# Design review: a minibinder against Kordia GldH

The target was the gliding motility-associated lipoprotein GldH from Kordia.

Target sequence, possibly a single domain: MLSFFVLSCASDDELVSITEENSISFHLNGVAYFITEYDVGIDPTDSNMRMIEAVFDNDTKKISFFVIVEETNEIERFVLEEHGVSWISEFGLGYRDTSITTHTDSKMEGTFNIIMEDRNGQPLHIFINGVINIGF

Starting minibinder: MTLEEVYRKYFDQVKDVLPPEQLEELAEAMEAGDIFEFIRLMFFYRSDLYIEIEDEEERERFKRQFKVILQAFLEILRKEAQQ

Here is the predicted structure of the unmutated complex.
């Protein structure tokens, strides 16, 4: 919807919702991140899985997530690596609300909200407003 | 649900189970408007709650309501980020 320019007074500066192509964005623990450099490939240990990797926050953090090739369903596994420690979204721990809405040989679109905890419940990582809109 | 209703729903569930110092930390996060810190404390104290609730049926009810409350918080955060 591009009619926002008529109503651009004291409203929030993001009155037009724009989905950025070739990007992954999210809030992690209250901090917004916008990623435009990512790697996509087939998992060498499971040809049924496409893996997406992105390093961010001055190369101190990395996300990796796995989606069954060409399926429009859930993210199968989501990993955060921070300062040499890995956190994995696992069944039965934390919270997962993920959705892949487009998945072709060259494009993936989807959303995620993920709360991660280790098996001891600490530390907690909260991803909200995850948006995937990537070409490959 | 409104943010205040979500907070009250959680406090109603835990006020008779969590120790006073943990309730105080939750209240401080609520008063600061720091939803992320509140959720973090919810998860951090969750294991103590499960130990203190000995009745299996009550414990399962608490787990179901914990999920409902968490989803309500996330919906509020999602809407705020989309404005």
């Amino acid at each position: 919807m591009l009619s926002f320019f008529v109503l651009s007074c004291a409203s929030d500066d993001e009155l037009v919702s724009i989905t950025e192509e070739n990007s992954i964005s999210f809030h992690l623990n209250g901090v917004a991140y916008f990623i435009t450099e990512y790697d996509v490939g087939i998992d060498p240990t499971d040809s049924n899985m496409r893996m997406i990797e992105a390093v961010f926050d001055n190369d101190t953090k990395k996300i990796s997530f796995f989606v069954i090739v060409e399926e429009t369903n859930e993210i199968e596994r989501f990993v955060l690596e921070e300062h040499g420690v890995s956190w994995i979204s696992e069944f039965g721990l934390g919270y997962r609300d993920t959705s892949i809405t487009t998945h072709t040989d060259s494009k993936m679109e989807g959303t995620f909200n993920i709360i991660m905890e280790d098996r001891n419940g600490q530390p907690l990582h909260i991803f909200i407003n995850g948006v995937i809109n990537i070409g490959f | 649900m409104t943010l205040e209703e979500v907070y009250r729903k959680y406090f109603d569930q835990v006020k008779d189970v969590l120790p006073p110092e943990q309730l105080e930390e939750l209240a401080e996060a609520m008063e600061a408007g720091d939803i992320f810190e509140f959720i973090r404390l919810m998860f951090f104290y969750r294991s103590d709650l499960y130990i203190e609730i000995e009745d299996e049926e009550e414990r399962e009810r608490f787990k179901r309501q914990f999920k409902v409350i968490l989803q309500a918080f996330l919906e509020i955060l999602r809407k705020e980020a989309q404005q």

All structures and effects on binding were computed predictions, not measurements.

## The helix 3 and helix 4 face

Round 1 made R40N and L70R in the starting design, the initial reference. Binder R40, on helix 3, had rested on target L124, and L70, on helix 4, on target Y95 and I115. Predicted affinity fell, and the pair was dropped. No reliable pose emerged, though a charge at 70 plausibly suited that nonpolar patch poorly.

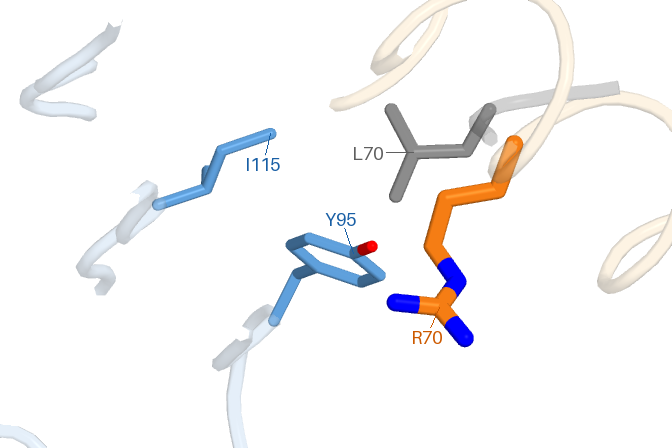
L70R overlaid on the earlier pose, with the old side chain gray, the new one orange and target Y95 and I115 blue. Here and below, any dashes link polar atoms that lie close in one sampled model; the description keeps to bonds found in a majority of the models.

Round 2 paired L70R with R40L, offering leucine to target L124 in place of arginine. The variant scored below the reference and was discarded. Its placement was uncertain. Losses with both a polar and a nonpolar residue at 40 cast suspicion on L70R, although removing R40 could also have mattered.

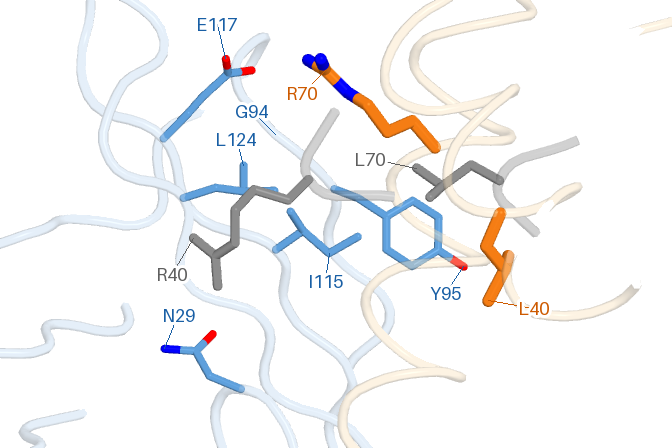
L70R and R40L overlaid on the earlier pose, near target Y95, I115 and L124.

Round 3 combined I39K and L70F, replacing the binder's contacts with target I126 and with target Y95 and I115, respectively. The modelled interaction got weaker, so the reference stood. There was no dependable structure to inspect, but lysine may have been too polar, or phenylalanine too bulky, for these surfaces.

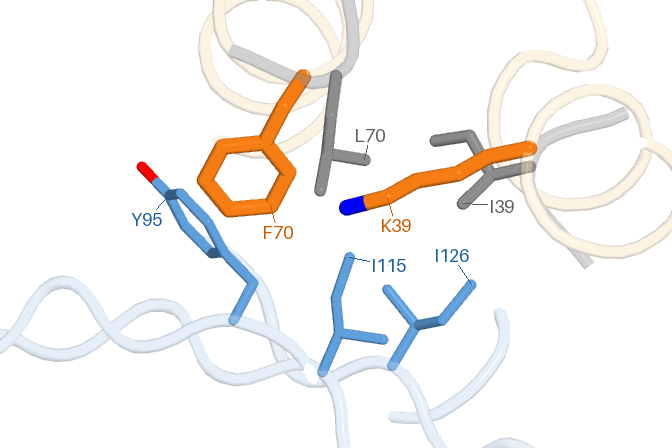
L70F and I39K overlaid on the earlier pose, near target Y95, I115 and I126.

Round 4 tried R40N with F43V. Both original residues had touched target L124, and F43 also reached target G94, I115 and E117. The pair was predicted to destabilize the complex and was set aside. The binding geometry was unresolved; valine probably could not span the surface that the ring had covered.

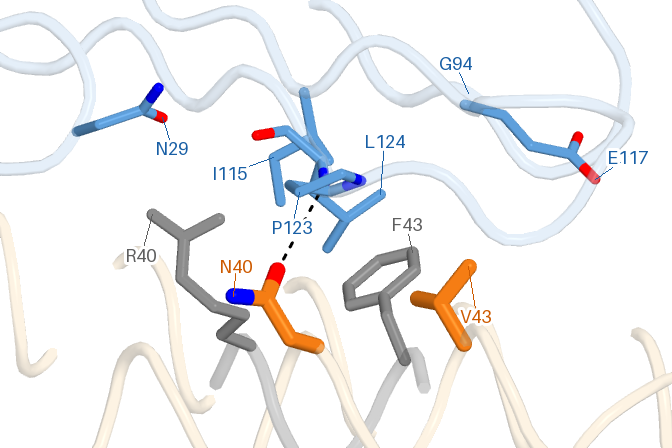
F43V and R40N with target N29, G94, I115, E117 and L124.

Round 5 enlarged that binder ring with F43W and added L74K, where leucine had lain against target Y95 and I115. Predicted affinity dropped, and neither was kept. The variant could not be placed with confidence. Crowding by tryptophan and burial of the lysine charge were both possible causes.

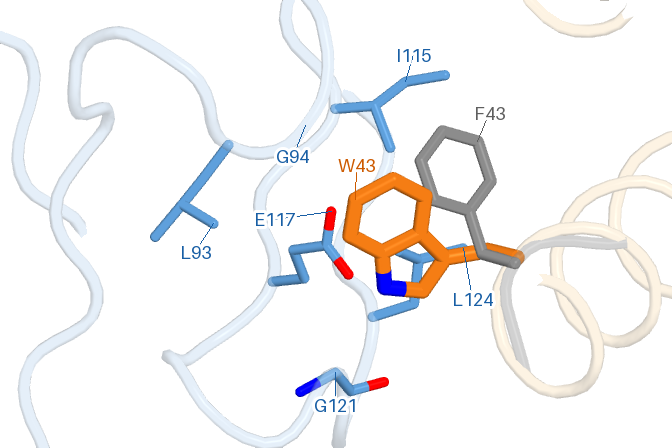
F43W overlaid on the earlier pose, near target G94, I115, E117 and L124.

## The borders of the hydrophobic patch

Round 6 introduced R46G and L77Y. Binder R46 had formed a salt bridge with target E117, while L77 only grazed target I128 and N129. The variant scored about level with the reference, which stayed. The pose shifted: G46 lost the bridge, Y77 settled on target I128, and binder S47 hydrogen-bonded to target E117. Binder F43 moved from target G94 to L93, and binder Y50 reached target G92. These gains may have offset the missing bridge.

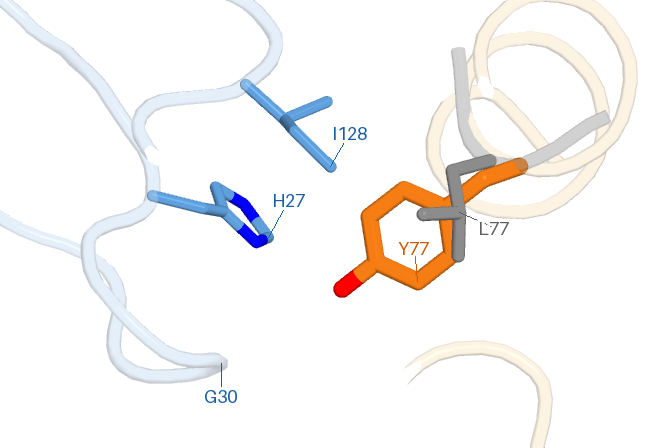
L77Y with target H27, G30 and I128.

Round 7 made F36E and L74V. Binder F36 had covered target N29, G30 and I126, and L74 had touched target Y95 and I115. The modelled interaction got much stronger, and this became the reference. E36 still lay against target N29 and I126 and added a hydrogen bond to the G30 backbone, which a phenylalanine side chain could not offer. V74 kept target Y95 and exchanged I115 for N113, which binder R78 also reached. A better polar match to the target loop or an easier fit for the smaller valine could have explained the gain; neither substitution was tested alone.

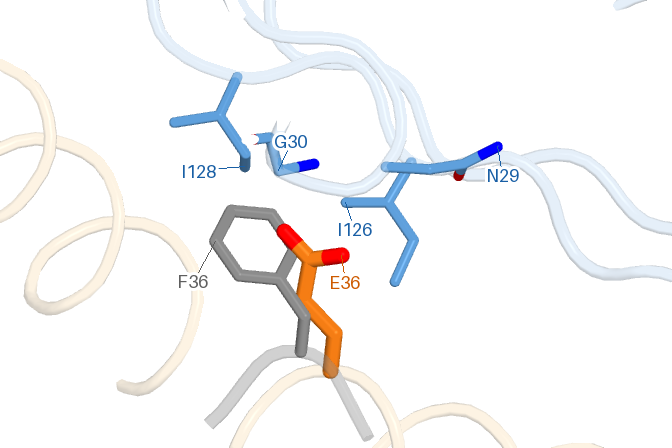
F36E with target N29, G30, I126 and I128.

Round 8 added A27E and Q71K. Binder A27, on helix 2, had no lasting target contact, and Q71 only brushed target Y95. Predicted affinity rose, and both passed into the new reference. E27 remained off the interface, whereas K71 lay against target Y95. Lysine's long, positively charged side chain may have suited the aromatic ring, though an indirect contribution from E27 could not be excluded.

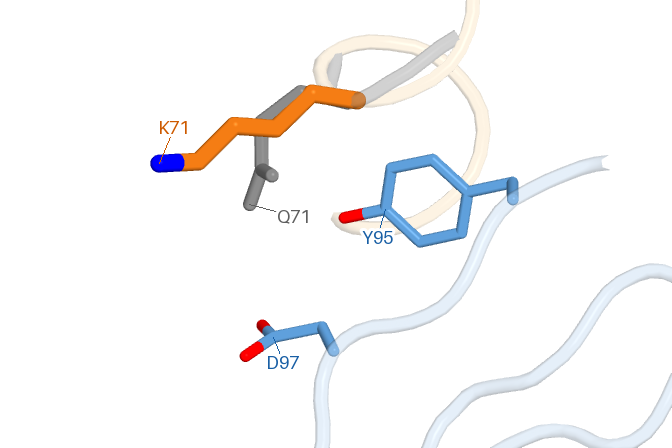
Q71K with target Y95 and D97.

Round 9 tested E36H and F43L, changing the binder's hydrogen-bond partner for target G30 and its ring over target G94, I115, E117 and L124. The variant scored far below the reference and was rejected. H36 lacked the backbone bond, and L43 retained only target E117. Binder R40 also lost hydrogen bonds it had been making to target N29 and the L124 backbone. Helix 3 seemed to have loosened its hold, outweighing new bonds from binder R78 to target N129.

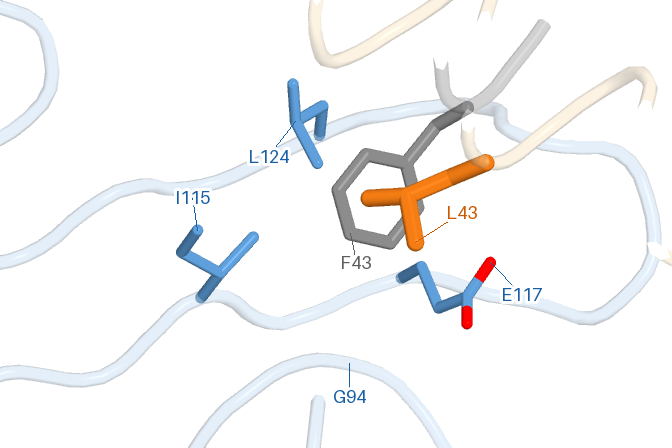
F43L with target G94, I115, E117 and L124.

## The charged rim and outer surface

Round 10 brought K67R and R78Q. Binder K67 had no regular partner on the target, while R78 leaned on target I128 and N129. Predicted affinity was essentially unchanged, and the reference was retained. R67 skimmed target G94 and Y95, and Q78 sat against target N113 and I128, suggesting that position 78 did not need a charge.

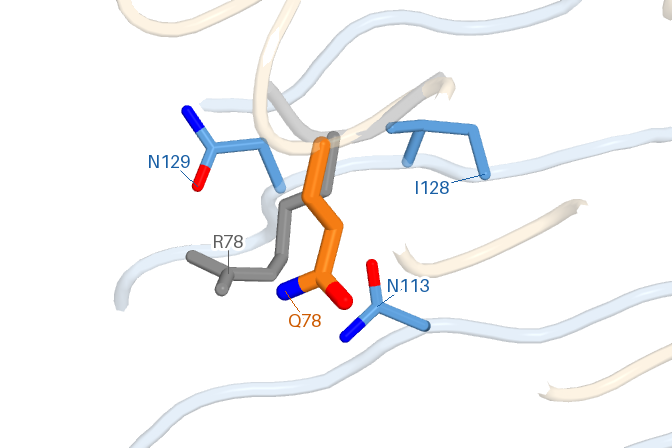
R78Q with target N113, I128 and N129.

Round 11 coupled K67R with R46K, at the binder's salt bridge to target E117. The modelled interaction weakened, and the pair was dropped. K46 nevertheless kept the bridge and, along with binder F43, K63 and F66, gained contact with target L93. R67 made only glancing contacts. These changes did not explain the loss.

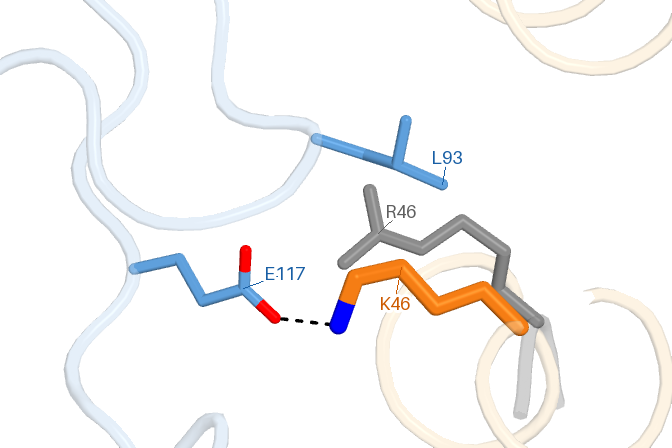
R46K with target L93 and E117.

Round 12 joined R46K to R78Q, replacing the arginines that met target E117 and target I128 and N129. The result scored about even with the reference and was not adopted. K46 preserved the salt bridge, and Q78 again touched target N113 and I128. Lysine thus appeared tolerable at 46, and the previous loss may have depended on its pairing with K67R.

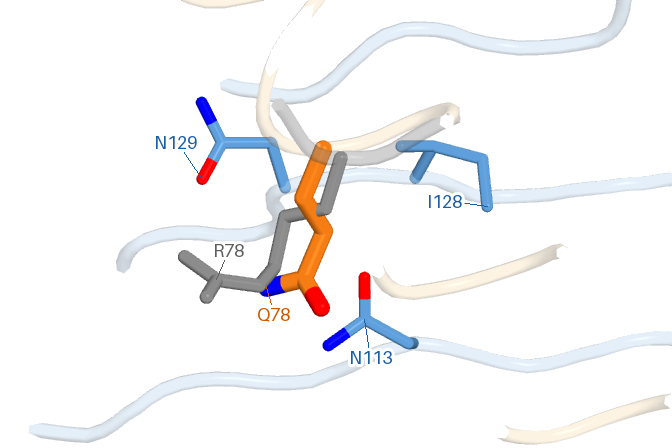
R78Q beside target N113, I128 and N129.

Round 13 made D55S in a binder loop and Q65E on helix 4, neither at a site of persistent target contact. Predicted affinity held steady, and the reference remained. The new residues also stayed clear of the target, which probably accounted for the result, although binder I39 lost touch with target I126.

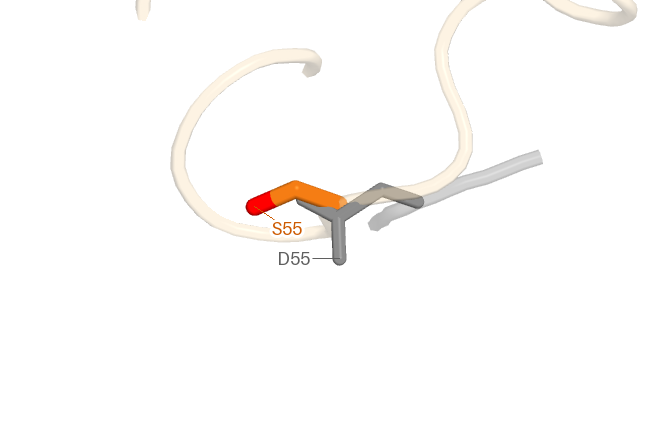
D55S, with no target residue close enough to be drawn.

## Contacts around target E117, Y95 and I126

Round 14 applied F43Y and R46E to the binder ring over target G94, I115, E117 and L124 and to the neighbouring salt bridge. The pair was predicted to destabilize the complex greatly and was discarded. Y43 kept most of the packing and hydrogen-bonded to the target L93 backbone, but the bridge vanished and binder F44 left target Q122. Placing an acid near target E117 was a likely cost, though the tyrosine could have contributed.

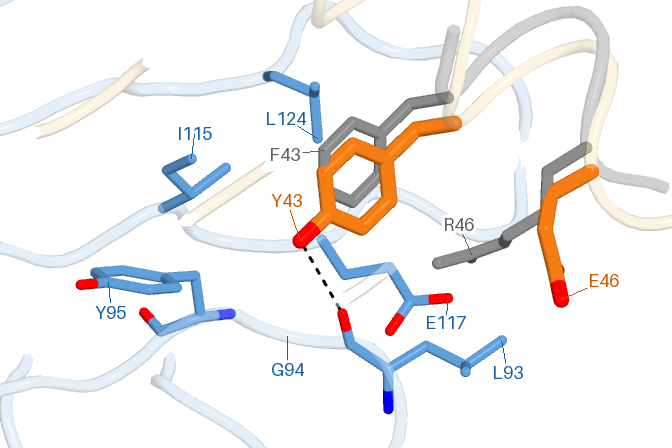
F43Y and R46E with target L93, I115, E117 and L124.

Round 15 replaced the same ring through F43L and added Q82A, where glutamine had hydrogen-bonded to target N129. Predicted affinity fell sharply, leaving the reference in place. L43 scarcely reached target I115 and L124, and A82 hardly met target N129, which bonded to binder R78 instead. As in round 9, leucine covered less surface, pointing to the ring's importance without isolating it.

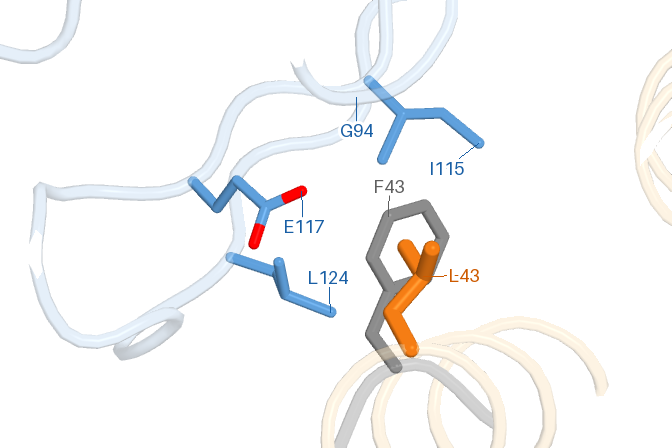
F43L beside target G94, I115, E117 and L124.

Round 16 tried I39M and V74A. Binder I39 had rested on target I126, and V74 on target Y95 and N113. The modelled interaction became much weaker, and neither was carried forward. No trustworthy pose was obtained. Alanine may have been too small to fill the site, or flexible methionine a poor replacement for branched isoleucine.

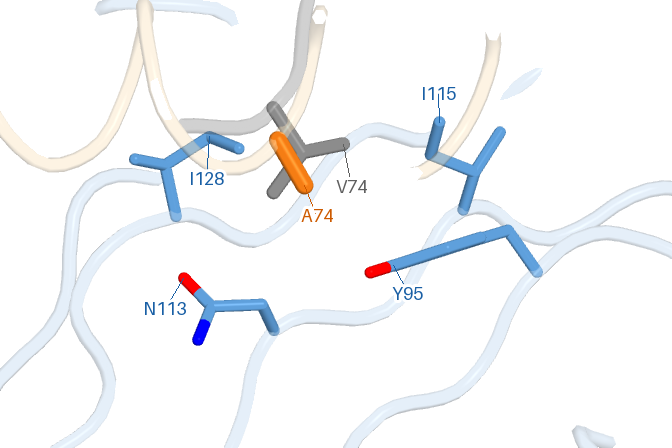
V74A overlaid on the earlier pose, near target Y95, N113, I115 and I128.

Round 17 combined F44Y and R46H, at binder positions that had engaged target Q122 and E117, respectively. This variant scored below the reference and was set aside. Y44 had no stable target contact, H46 merely brushed target L93, and binder R40 lost its bond to target N29. New packing on target L93 and L124 apparently did not repay these losses.

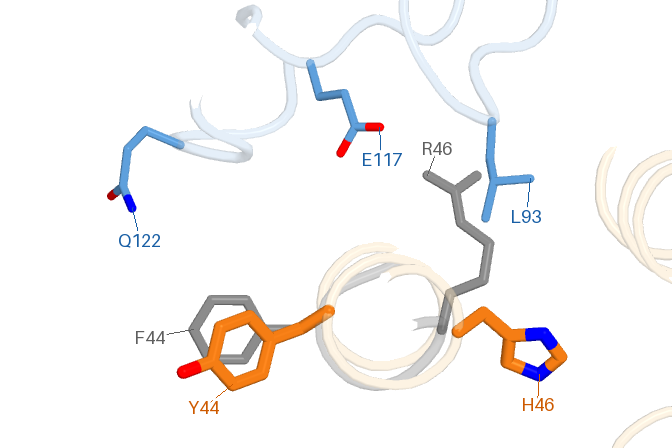
F44Y and R46H with target L93, E117 and Q122.

Round 18 made E36F and K71P. Binder E36 had bonded to the target G30 backbone, and K71 had lain on target Y95. Predicted affinity dropped steeply, and the reference stood. F36 recovered its original packing without the hydrogen bond, and binder R40 lost its bonds to target N29 and L124. Round 9 had shown the same losses, suggesting that E36 helped position R40. P71 still touched target Y95, but proline may have strained helix 4.

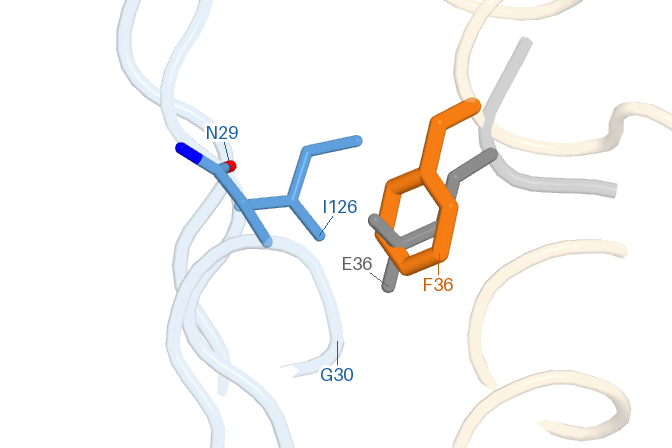
E36F with target N29, G30 and I126.

Round 19 paired R46V with K71R, altering the binder's salt bridge to target E117 and its contact with target Y95. The variant scored far below the reference and was not kept. R71 maintained its contact, but V46 only grazed target L93, and binder R40 lost its bond to target N29. The lost polar interactions were the likelier cause, despite binder F43, Y50 and F66 gathering on target L93.

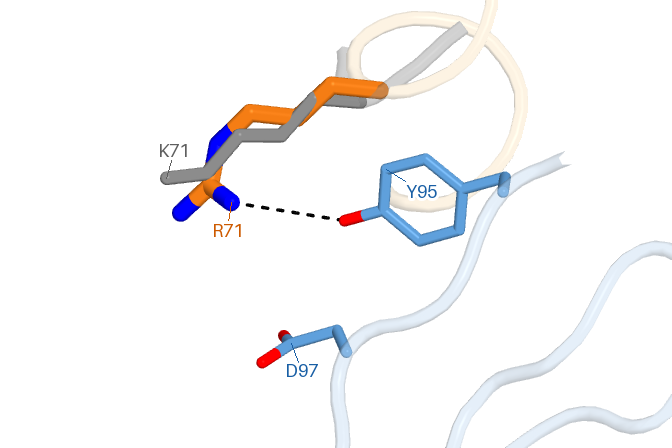
K71R with target Y95 and D97.

## The whole interface

The best design was the reference from round 8, carrying A27E, F36E, Q71K and L74V. It scored far above the start, and its interface was predicted with confidence.

Final sequence: MTLEEVYRKYFDQVKDVLPPEQLEELEEAMEAGDIEEFIRLMFFYRSDLYIEIEDEEERERFKRQFKVILKAFVEILRKEAQQ

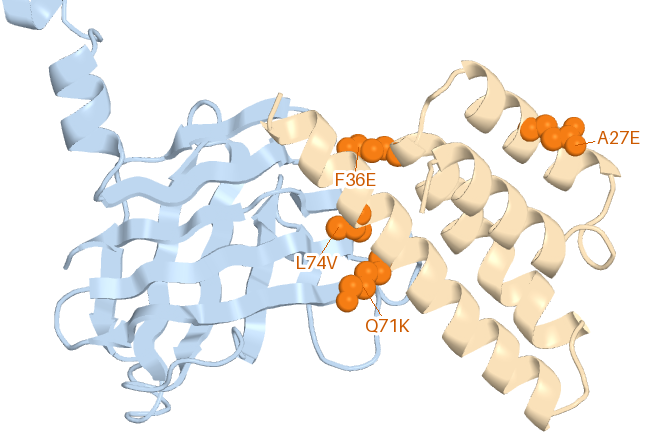
The final complex, with the target pale blue, the binder pale orange and side chains that differ from the start as orange spheres.

On binder helix 3, the predictions favored phenylalanine at 43, spread over target G94, I115, E117 and L124, with isoleucine at 39 on target I126 and phenylalanine at 44 on target Q122. Polar residues framed this packing: glutamate at 36 for the target G30 backbone, arginine at 40 for target N29 and the L124 backbone, and a positive charge at 46 for target E117. Arginine was the safest choice at 46. Lysine was tolerated in one pairing, and glycine alongside L77Y in a shifted pose of the starting design.

On helix 4, they favored leucine at 70, lysine at 71 and valine at 74 around target Y95. Binder L77, R78, A81 and Q82 extended the interface over target I128, N129 and H27, with glutamine also accepted at 78.

Because substitutions always came in pairs, these preferences remained inferences. The predictions argued against positive charges at binder positions 39, 70 and 74, smaller side chains at 43, alanine at 74, proline at 71, and giving up E36 or the salt bridge from 46. Extra contact with target L93 and new hydrogen bonds from binder R78 to target N129 never accompanied a rise in predicted affinity.